User: The target is a von Hippel-Lindau disease tumour suppressor beta domain-containing protein from Agaricomycetidae.

Target sequence: MASPQRIDGAAHGNLVNILPIGAYNEPSVRSANSNTQTNIAFVNFRANPVHIWWRSFDAQRVSYGVVAANGGRQDMRTYLTHPWVVTDEESGEALGVWMPIPEGGLVVVT

Starting nanobody: EVQLVESGGGVVQPGGSLRLSCAASGFTFSRYSMYWYRQAAGIERELIASISFDGSTYYVDSVKGRFTISRDNSENTMYLQMNSLRAEDTGLYYCARPRHPGAPGSKDFDYWGQGTLVTVSS

Co-folded model of the target and the binder:
Amino acid sequence: MASPQRIDGAAHGNLVNILPIGAYNEPSVRSANSNTQTNIAFVNFRANPVHIWWRSFDAQRVSYGVVAANGGRQDMRTYLTHPWVVTDEESGEALGVWMPIPEGGLVVVT
Amino acid sequence: EVQLVESGGGVVQPGGSLRLSCAASGFTFSRYSMYWYRQAAGIERELIASISFDGSTYYVDSVKGRFTISRDNSENTMYLQMNSLRAEDTGLYYCARPRHPGAPGSKDFDYWGQGTLVTVSS
Repeated sequence: MASPQRIDGAAHGNLVNILPIGAYNEPSVRSANSNTQTNIAFVNFRANPVHIWWRSFDAQRVSYGVVAANGGRQDMRTYLTHPWVVTDEESGEALGVWMPIPEGGLVVVT
Repeated sequence: EVQLVESGGGVVQPGGSLRLSCAASGFTFSRYSMYWYRQAAGIERELIASISFDGSTYYVDSVKGRFTISRDNSENTMYLQMNSLRAEDTGLYYCARPRHPGAPGSKDFDYWGQGTLVTVSS
């Protein structure tokens, strides 16, 4: 029962770390419905900036901006079923796909 | 041409009610999450409520329990029922369409209505 890590700038509640599904799974996932609201936060511990993308109902990436290197953070509202993709900002390499969770998810990018 | 037209604003006493409408045209309304924003004089627009294309709702804390967002896809119209109105609810109320259908917590809007004025005064 480890408490979720709270990062400065967090909006609400305790967030629970979520593990990615591998980036090769991106073509097989897309937003399916907006029935259950939740939260997600991205914390970037890499030395390079990363880009966060929402995977739409039409299976397209939609930009939600850049998370700065070395501890940058971005919090947002989302829904269960809505996949999020993180890419290295400089290379474009997909680092993973994260699925939100009911508790509120913390995506730790390393 | 995409159009969003708000109506239903007016002058009301504290504790009163108003119902706003946002009539949409020029796009497939049922595919889009829709948003209500409000702007008080001298302040940036602030999110009030949103409704996803499949009916899930979100409200900012200051209006929870007092405001109800809804939609009628057959009439291409979104509504905001505002009850227990307070002086701080005074402002220009806008509906907005996100650039990407269904985008969660969108802050990227490609169309806005002209706004409808709500004045809550004694």

Model: However plausible, the structures and binding effects described here are predictions, not measurements.

User: What do F53V and P104G do to the nanobody?

Model: Together they make predicted binding much weaker, and no reliable pose emerges. Originally, F53 in CDR2 rests against target F57, while P104 in CDR3 nestles among target W54, Y64, T78, Y79 and W84. Glycine would leave that aromatic pocket unfilled, though either mutation could be responsible.

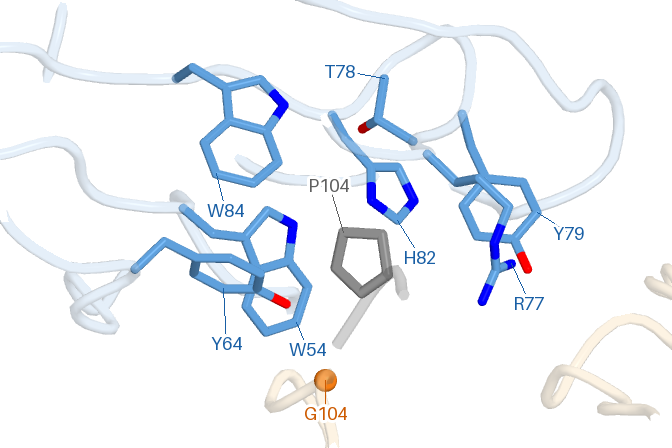
P104G overlaid on the earlier pose near target W54, Y64, Y79 and W84, with the old side chain gray, the new orange and target residues blue. In every panel, a dashed line is a polar contact in that particular model; the description keeps to bonds found in a majority of the models.

User: What about R31L with S52Y?

Model: This design is predicted to bind much worse and cannot be placed with confidence. Leucine cannot keep the salt bridge from R31 in CDR1 to target D58, and tyrosine may crowd target S34 and Y79, which the small S52 only grazes. The two effects cannot be separated.

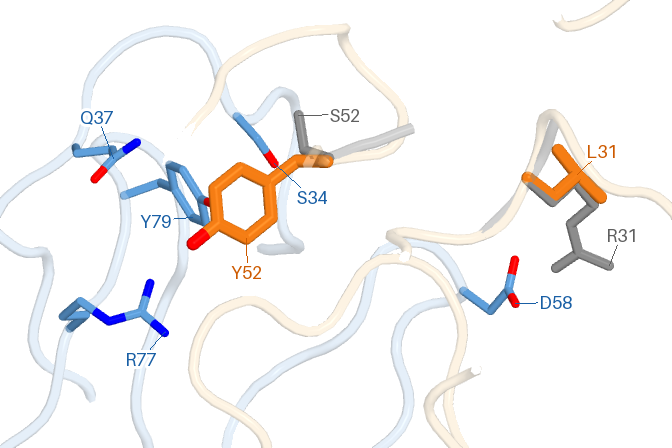
R31L and S52Y overlaid on the earlier pose, with target S34, D58 and Y79.

User: And S52L with T57Q?

Model: Predicted binding is far weaker, with no dependable pose. Binder T57 hydrogen-bonds to target Q37 through its backbone, which glutamine could in principle also do. Bulk at binder position 52 is therefore a suspect, but it is not tested alone.

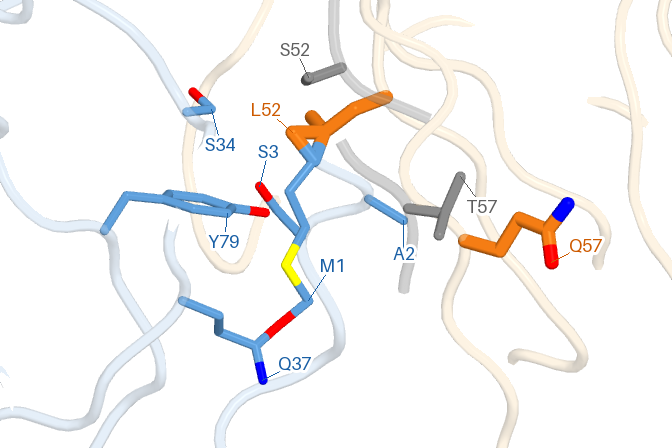
S52L and T57Q, with target S34, Q37 and Y79.

User: How does Y35A fare?

Model: It is predicted to bind much worse, and its placement is uncertain. Y35 in CDR1 has no consistent target contact, so contacts do not explain this. Its ring may support the binding loops.

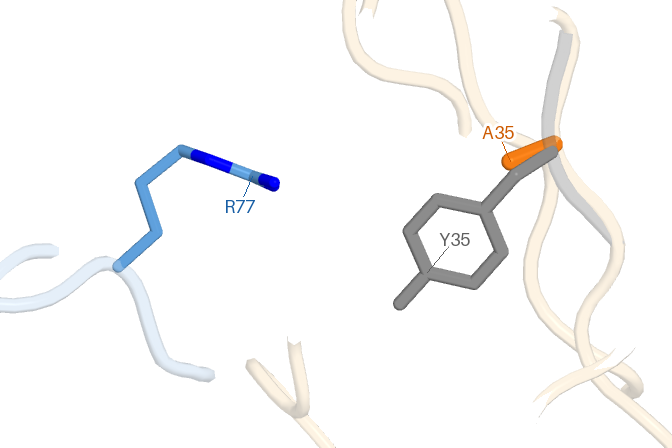
Y35A overlaid on the earlier pose, with target R77.

User: What happens with K107P?

Model: Predicted binding is stronger, and this becomes the working design. The CDR3 lysine has no lasting contact, and proline only brushes target Y64. Elsewhere, binder G105 gains a backbone-to-backbone hydrogen bond with target R77, and binder D54 bonds to the backbone of target N35, although the R31 salt bridge to target D58 drops out. Proline may stiffen the loop in a useful shape.

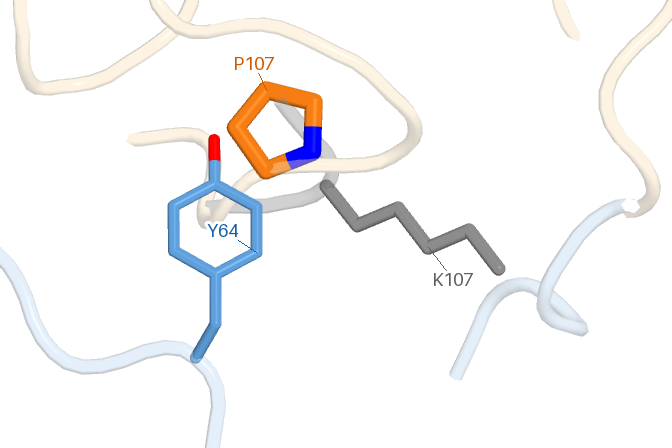
K107P, with target Y64.

User: What does D54V do?

Model: Predicted binding is about the same, so the working design keeps D54. Valine still lies against target S34 but cannot make aspartate's hydrogen bonds to the S34 and N35 backbone. Binder S56 also trades its bond to target S34 for one to Q37. The aspartate's bonds seem to bring little net benefit.

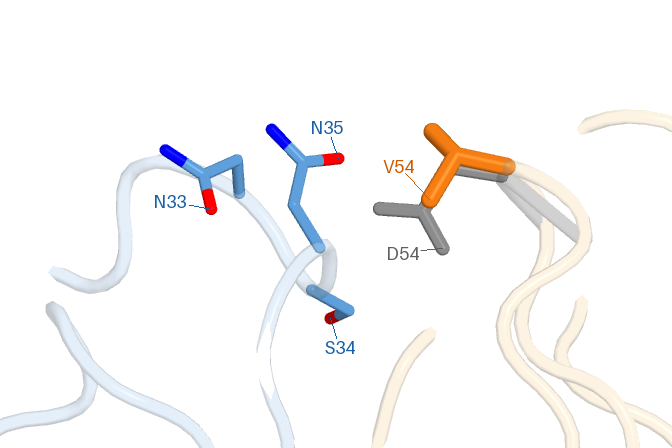
D54V, with target N33, S34 and N35.

User: How about Y58W with S106A?

Model: The pair is predicted to bind much worse. Tryptophan leans on target R77 as tyrosine does, while binder position 106 exchanges a faint contact with R77 for faint ones with target Q5 and R6. Binder D54 loses its hold on target S34, which bonds to binder G102 instead. The loops may be sitting differently, through either mutation.

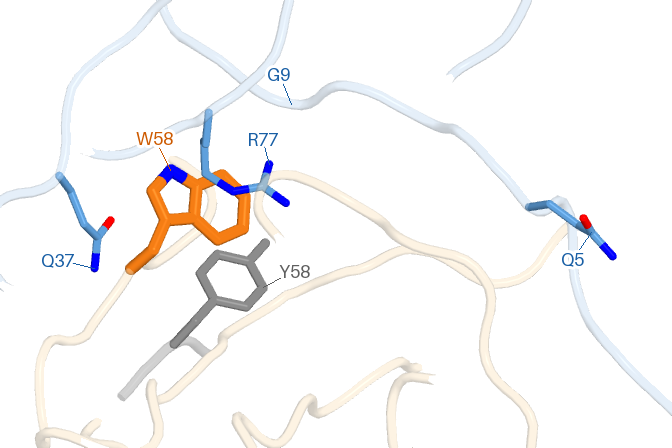
Y58W, with target Q5, G9, Q37 and R77.

User: And F53W alone?

Model: Predicted binding is much weaker. Tryptophan keeps phenylalanine's contacts with target S34 and F57, reaches N33 and hydrogen-bonds to N35. However, the pose shifts, and binder D54 loses its bonds to target S34 and N35. The larger ring may displace CDR2, so added contacts need not mean a better fit.

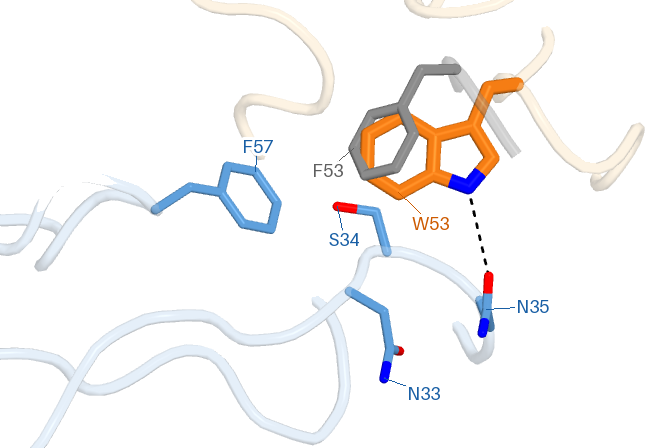
F53W, with target N33, S34, N35 and F57.

User: What about F53Y?

Model: It too is predicted to bind far worse. Tyrosine hydrogen-bonds to the backbone of target S34 but gives up target F57, and binder D54 again loses its bonds. Even an added hydroxyl may be more than this spot comfortably holds.

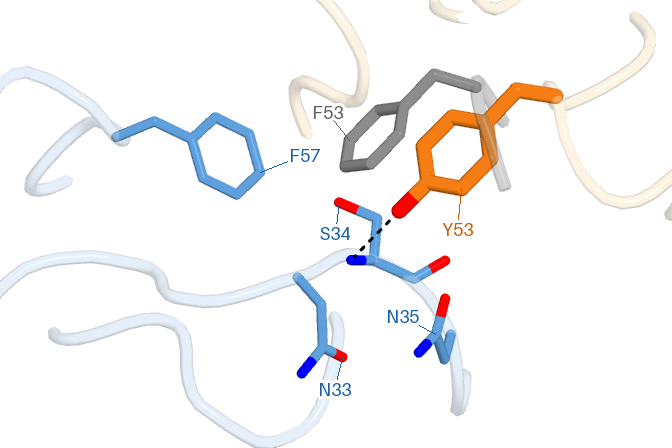
F53Y, with target N33, S34, N35 and F57.

User: What comes of P101W?

Model: Predicted binding is far weaker, without a trustworthy pose. P101 in CDR3 only skims target W54 and F57, so lost packing explains little. Proline may shape the loop, or tryptophan may be too large.

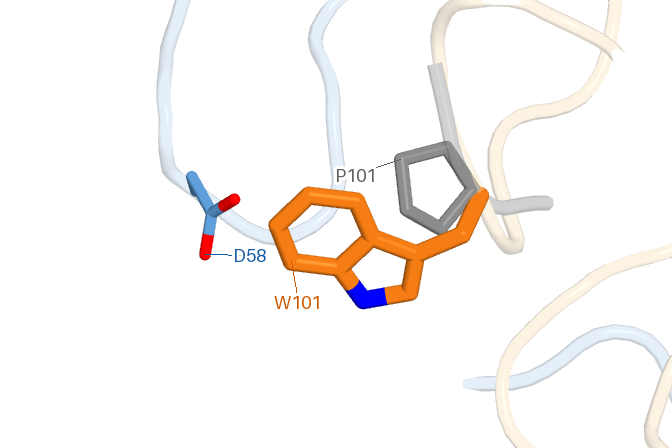
P101W overlaid on the earlier pose, with target D58.

User: And P107Y?

Model: This design is predicted to bind much worse and finds no convincing placement. Tyrosine offers more surface to target Y64, which proline only brushes, but frees the backbone. That fits the idea that proline contributes through loop shape.

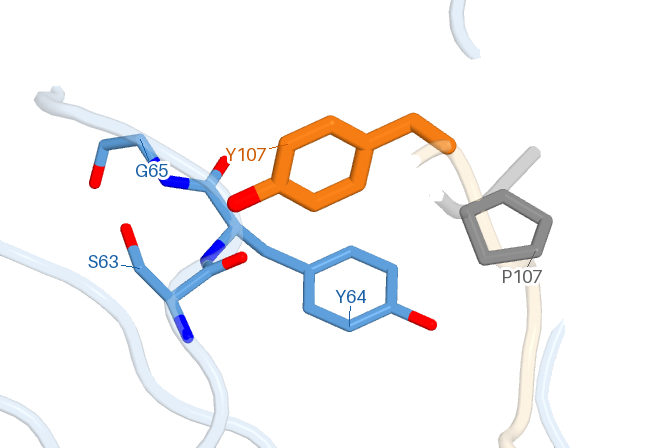
P107Y overlaid on the earlier pose, with target S63, Y64 and G65.

User: How does S56K fare?

Model: It makes predicted binding much weaker. S56 in CDR2 hydrogen-bonds to the backbone of target S34 and N35. Lysine bonds only to N35 and lies against it, while binder D54 loses its bonds to both. A long, charged side chain probably fits poorly so close to this target loop.

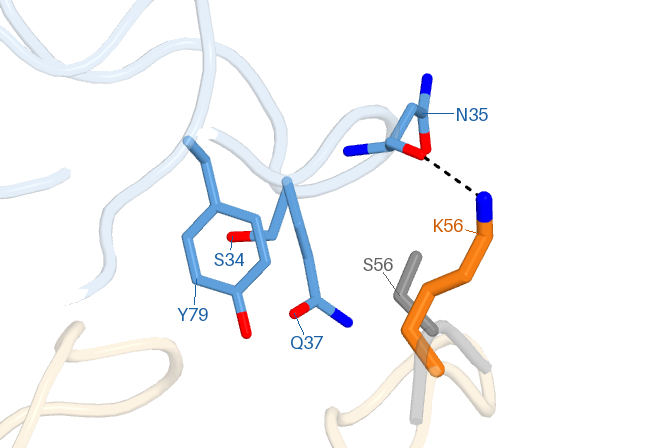
S56K, with target S34, N35, Q37 and Y79.

User: What does G102W do?

Model: The design is predicted to bind far worse, and its pose is unresolved. G102 in CDR3 lies in light contact with target S34, W54, F57 and H82. There is probably no room for tryptophan, and the turn may also need glycine's flexibility.

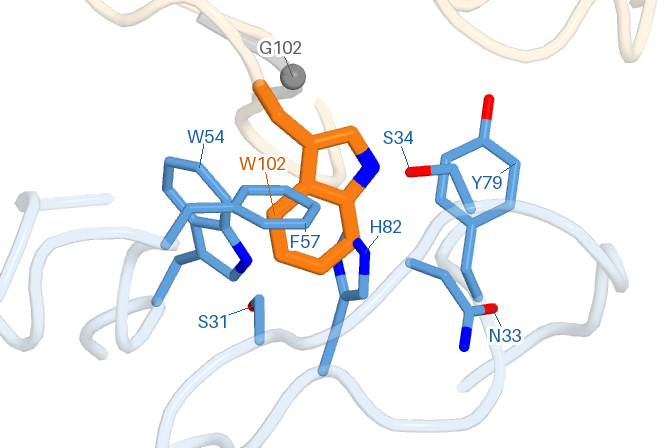
G102W overlaid on the earlier pose, with target S34, W54, F57 and H82.

User: What about D54G?

Model: Predicted binding is stronger, so D54G joins K107P in the working design. Glycine gives up aspartate's hydrogen bonds and only grazes target N35. Binder S52 now takes over from S56 in bonding to the backbone of target S34, and settles against target Y79. Since valine also removes the charge without a gain, glycine's size or flexibility probably lets CDR2 fit better.

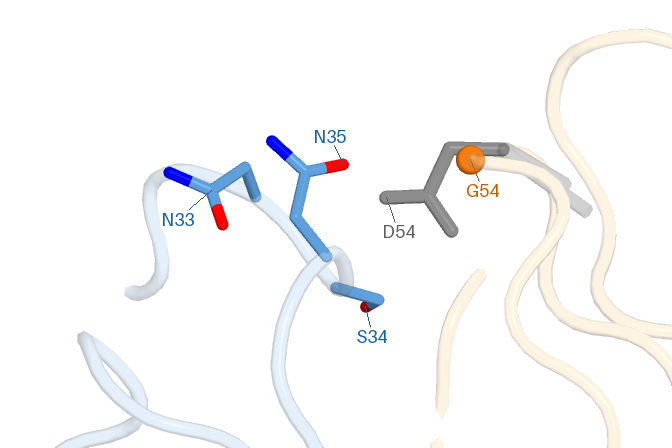
D54G, with target N33, S34 and N35.

User: And F53A with S106D?

Model: This pair is predicted to bind better, and both mutations enter the working design. Alanine loses the contacts with target S34 and F57, so the ring is dispensable in this setting. Binder D106 lightly touches target Y64 as well as R77, whose positive charge may attract it. Neither mutation can be credited alone.

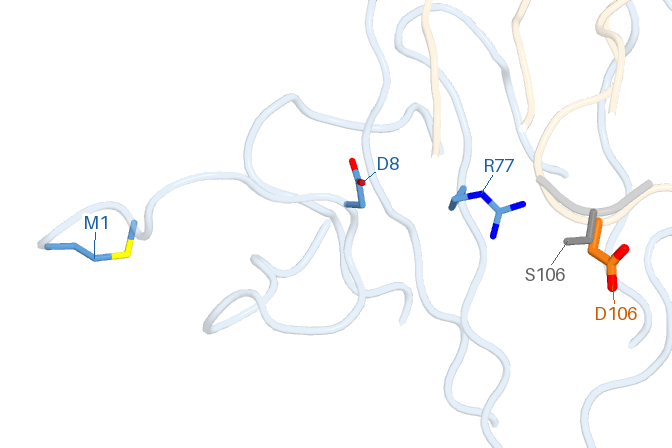
S106D, with target M1, D8 and R77.

User: What happens with D106S and P107K?

Model: Predicted binding is weaker, so the working design stands. With both starting residues restored, binder position 106 loses its light contact with target R77, and position 107 no longer reaches target Y64. Binder G105 also loses its hydrogen bonds to target R77. Their backbone pairing first appears with K107P, which points to proline, though aspartate may contribute too.

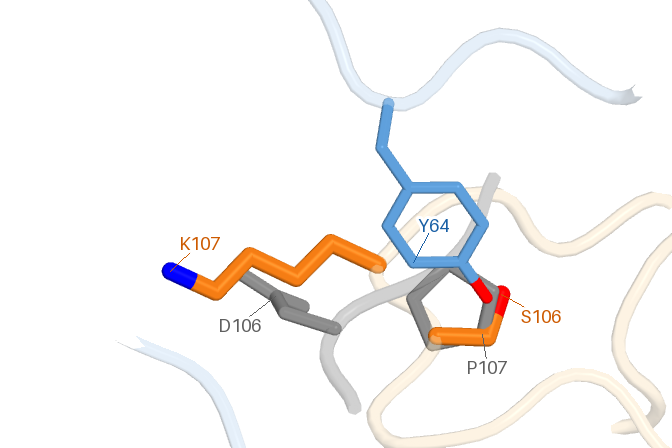
D106S and P107K, with target Y64.

User: Which design is best overall?

Model: The one carrying F53A, D54G, S106D and K107P, which is predicted to bind far better than the starting nanobody and has a confidently modelled interface.

Final sequence: EVQLVESGGGVVQPGGSLRLSCAASGFTFSRYSMYWYRQAAGIERELIASISAGGSTYYVDSVKGRFTISRDNSENTMYLQMNSLRAEDTGLYYCARPRHPGAPGDPDFDYWGQGTLVTVSS

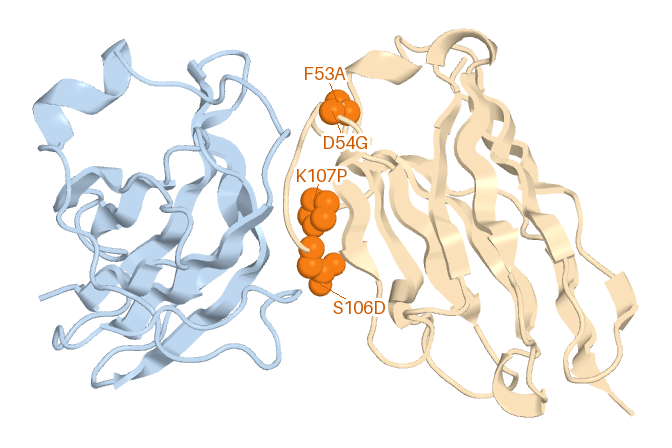
The final complex, with the target pale blue, the binder pale orange and side chains that differ from the start as orange spheres.

User: What does this target want from a binder?

Model: The predictions favor compact CDR3 residues against the target's aromatic strands. Binder P104 fills the pocket of target W54, Y64, T78, Y79 and W84, while binder A103 meets target W54 and binder H100 meets target V62. Binder G105 pairs with the backbone of target R77, apparently helped by proline at 107 and perhaps aspartate at 106.

In CDR2, they favor small residues: glycine at 54, alanine as an option at 53, and serines at 52 and 56 to hydrogen-bond with target S34 and Q37. The backbone of binder T57 also bonds to target Q37, and the ring of binder Y58 lies against target D8 and R77. In CDR1, the positive R31 again pairs with target D58 in the final model.

The predictions disfavor enlarging binder positions 53, 56, 101 and 102, and possibly 52, as well as replacing P107 or trimming Y35 to alanine. Residues that hardly touch the target may still hold the loops in the shape it prefers.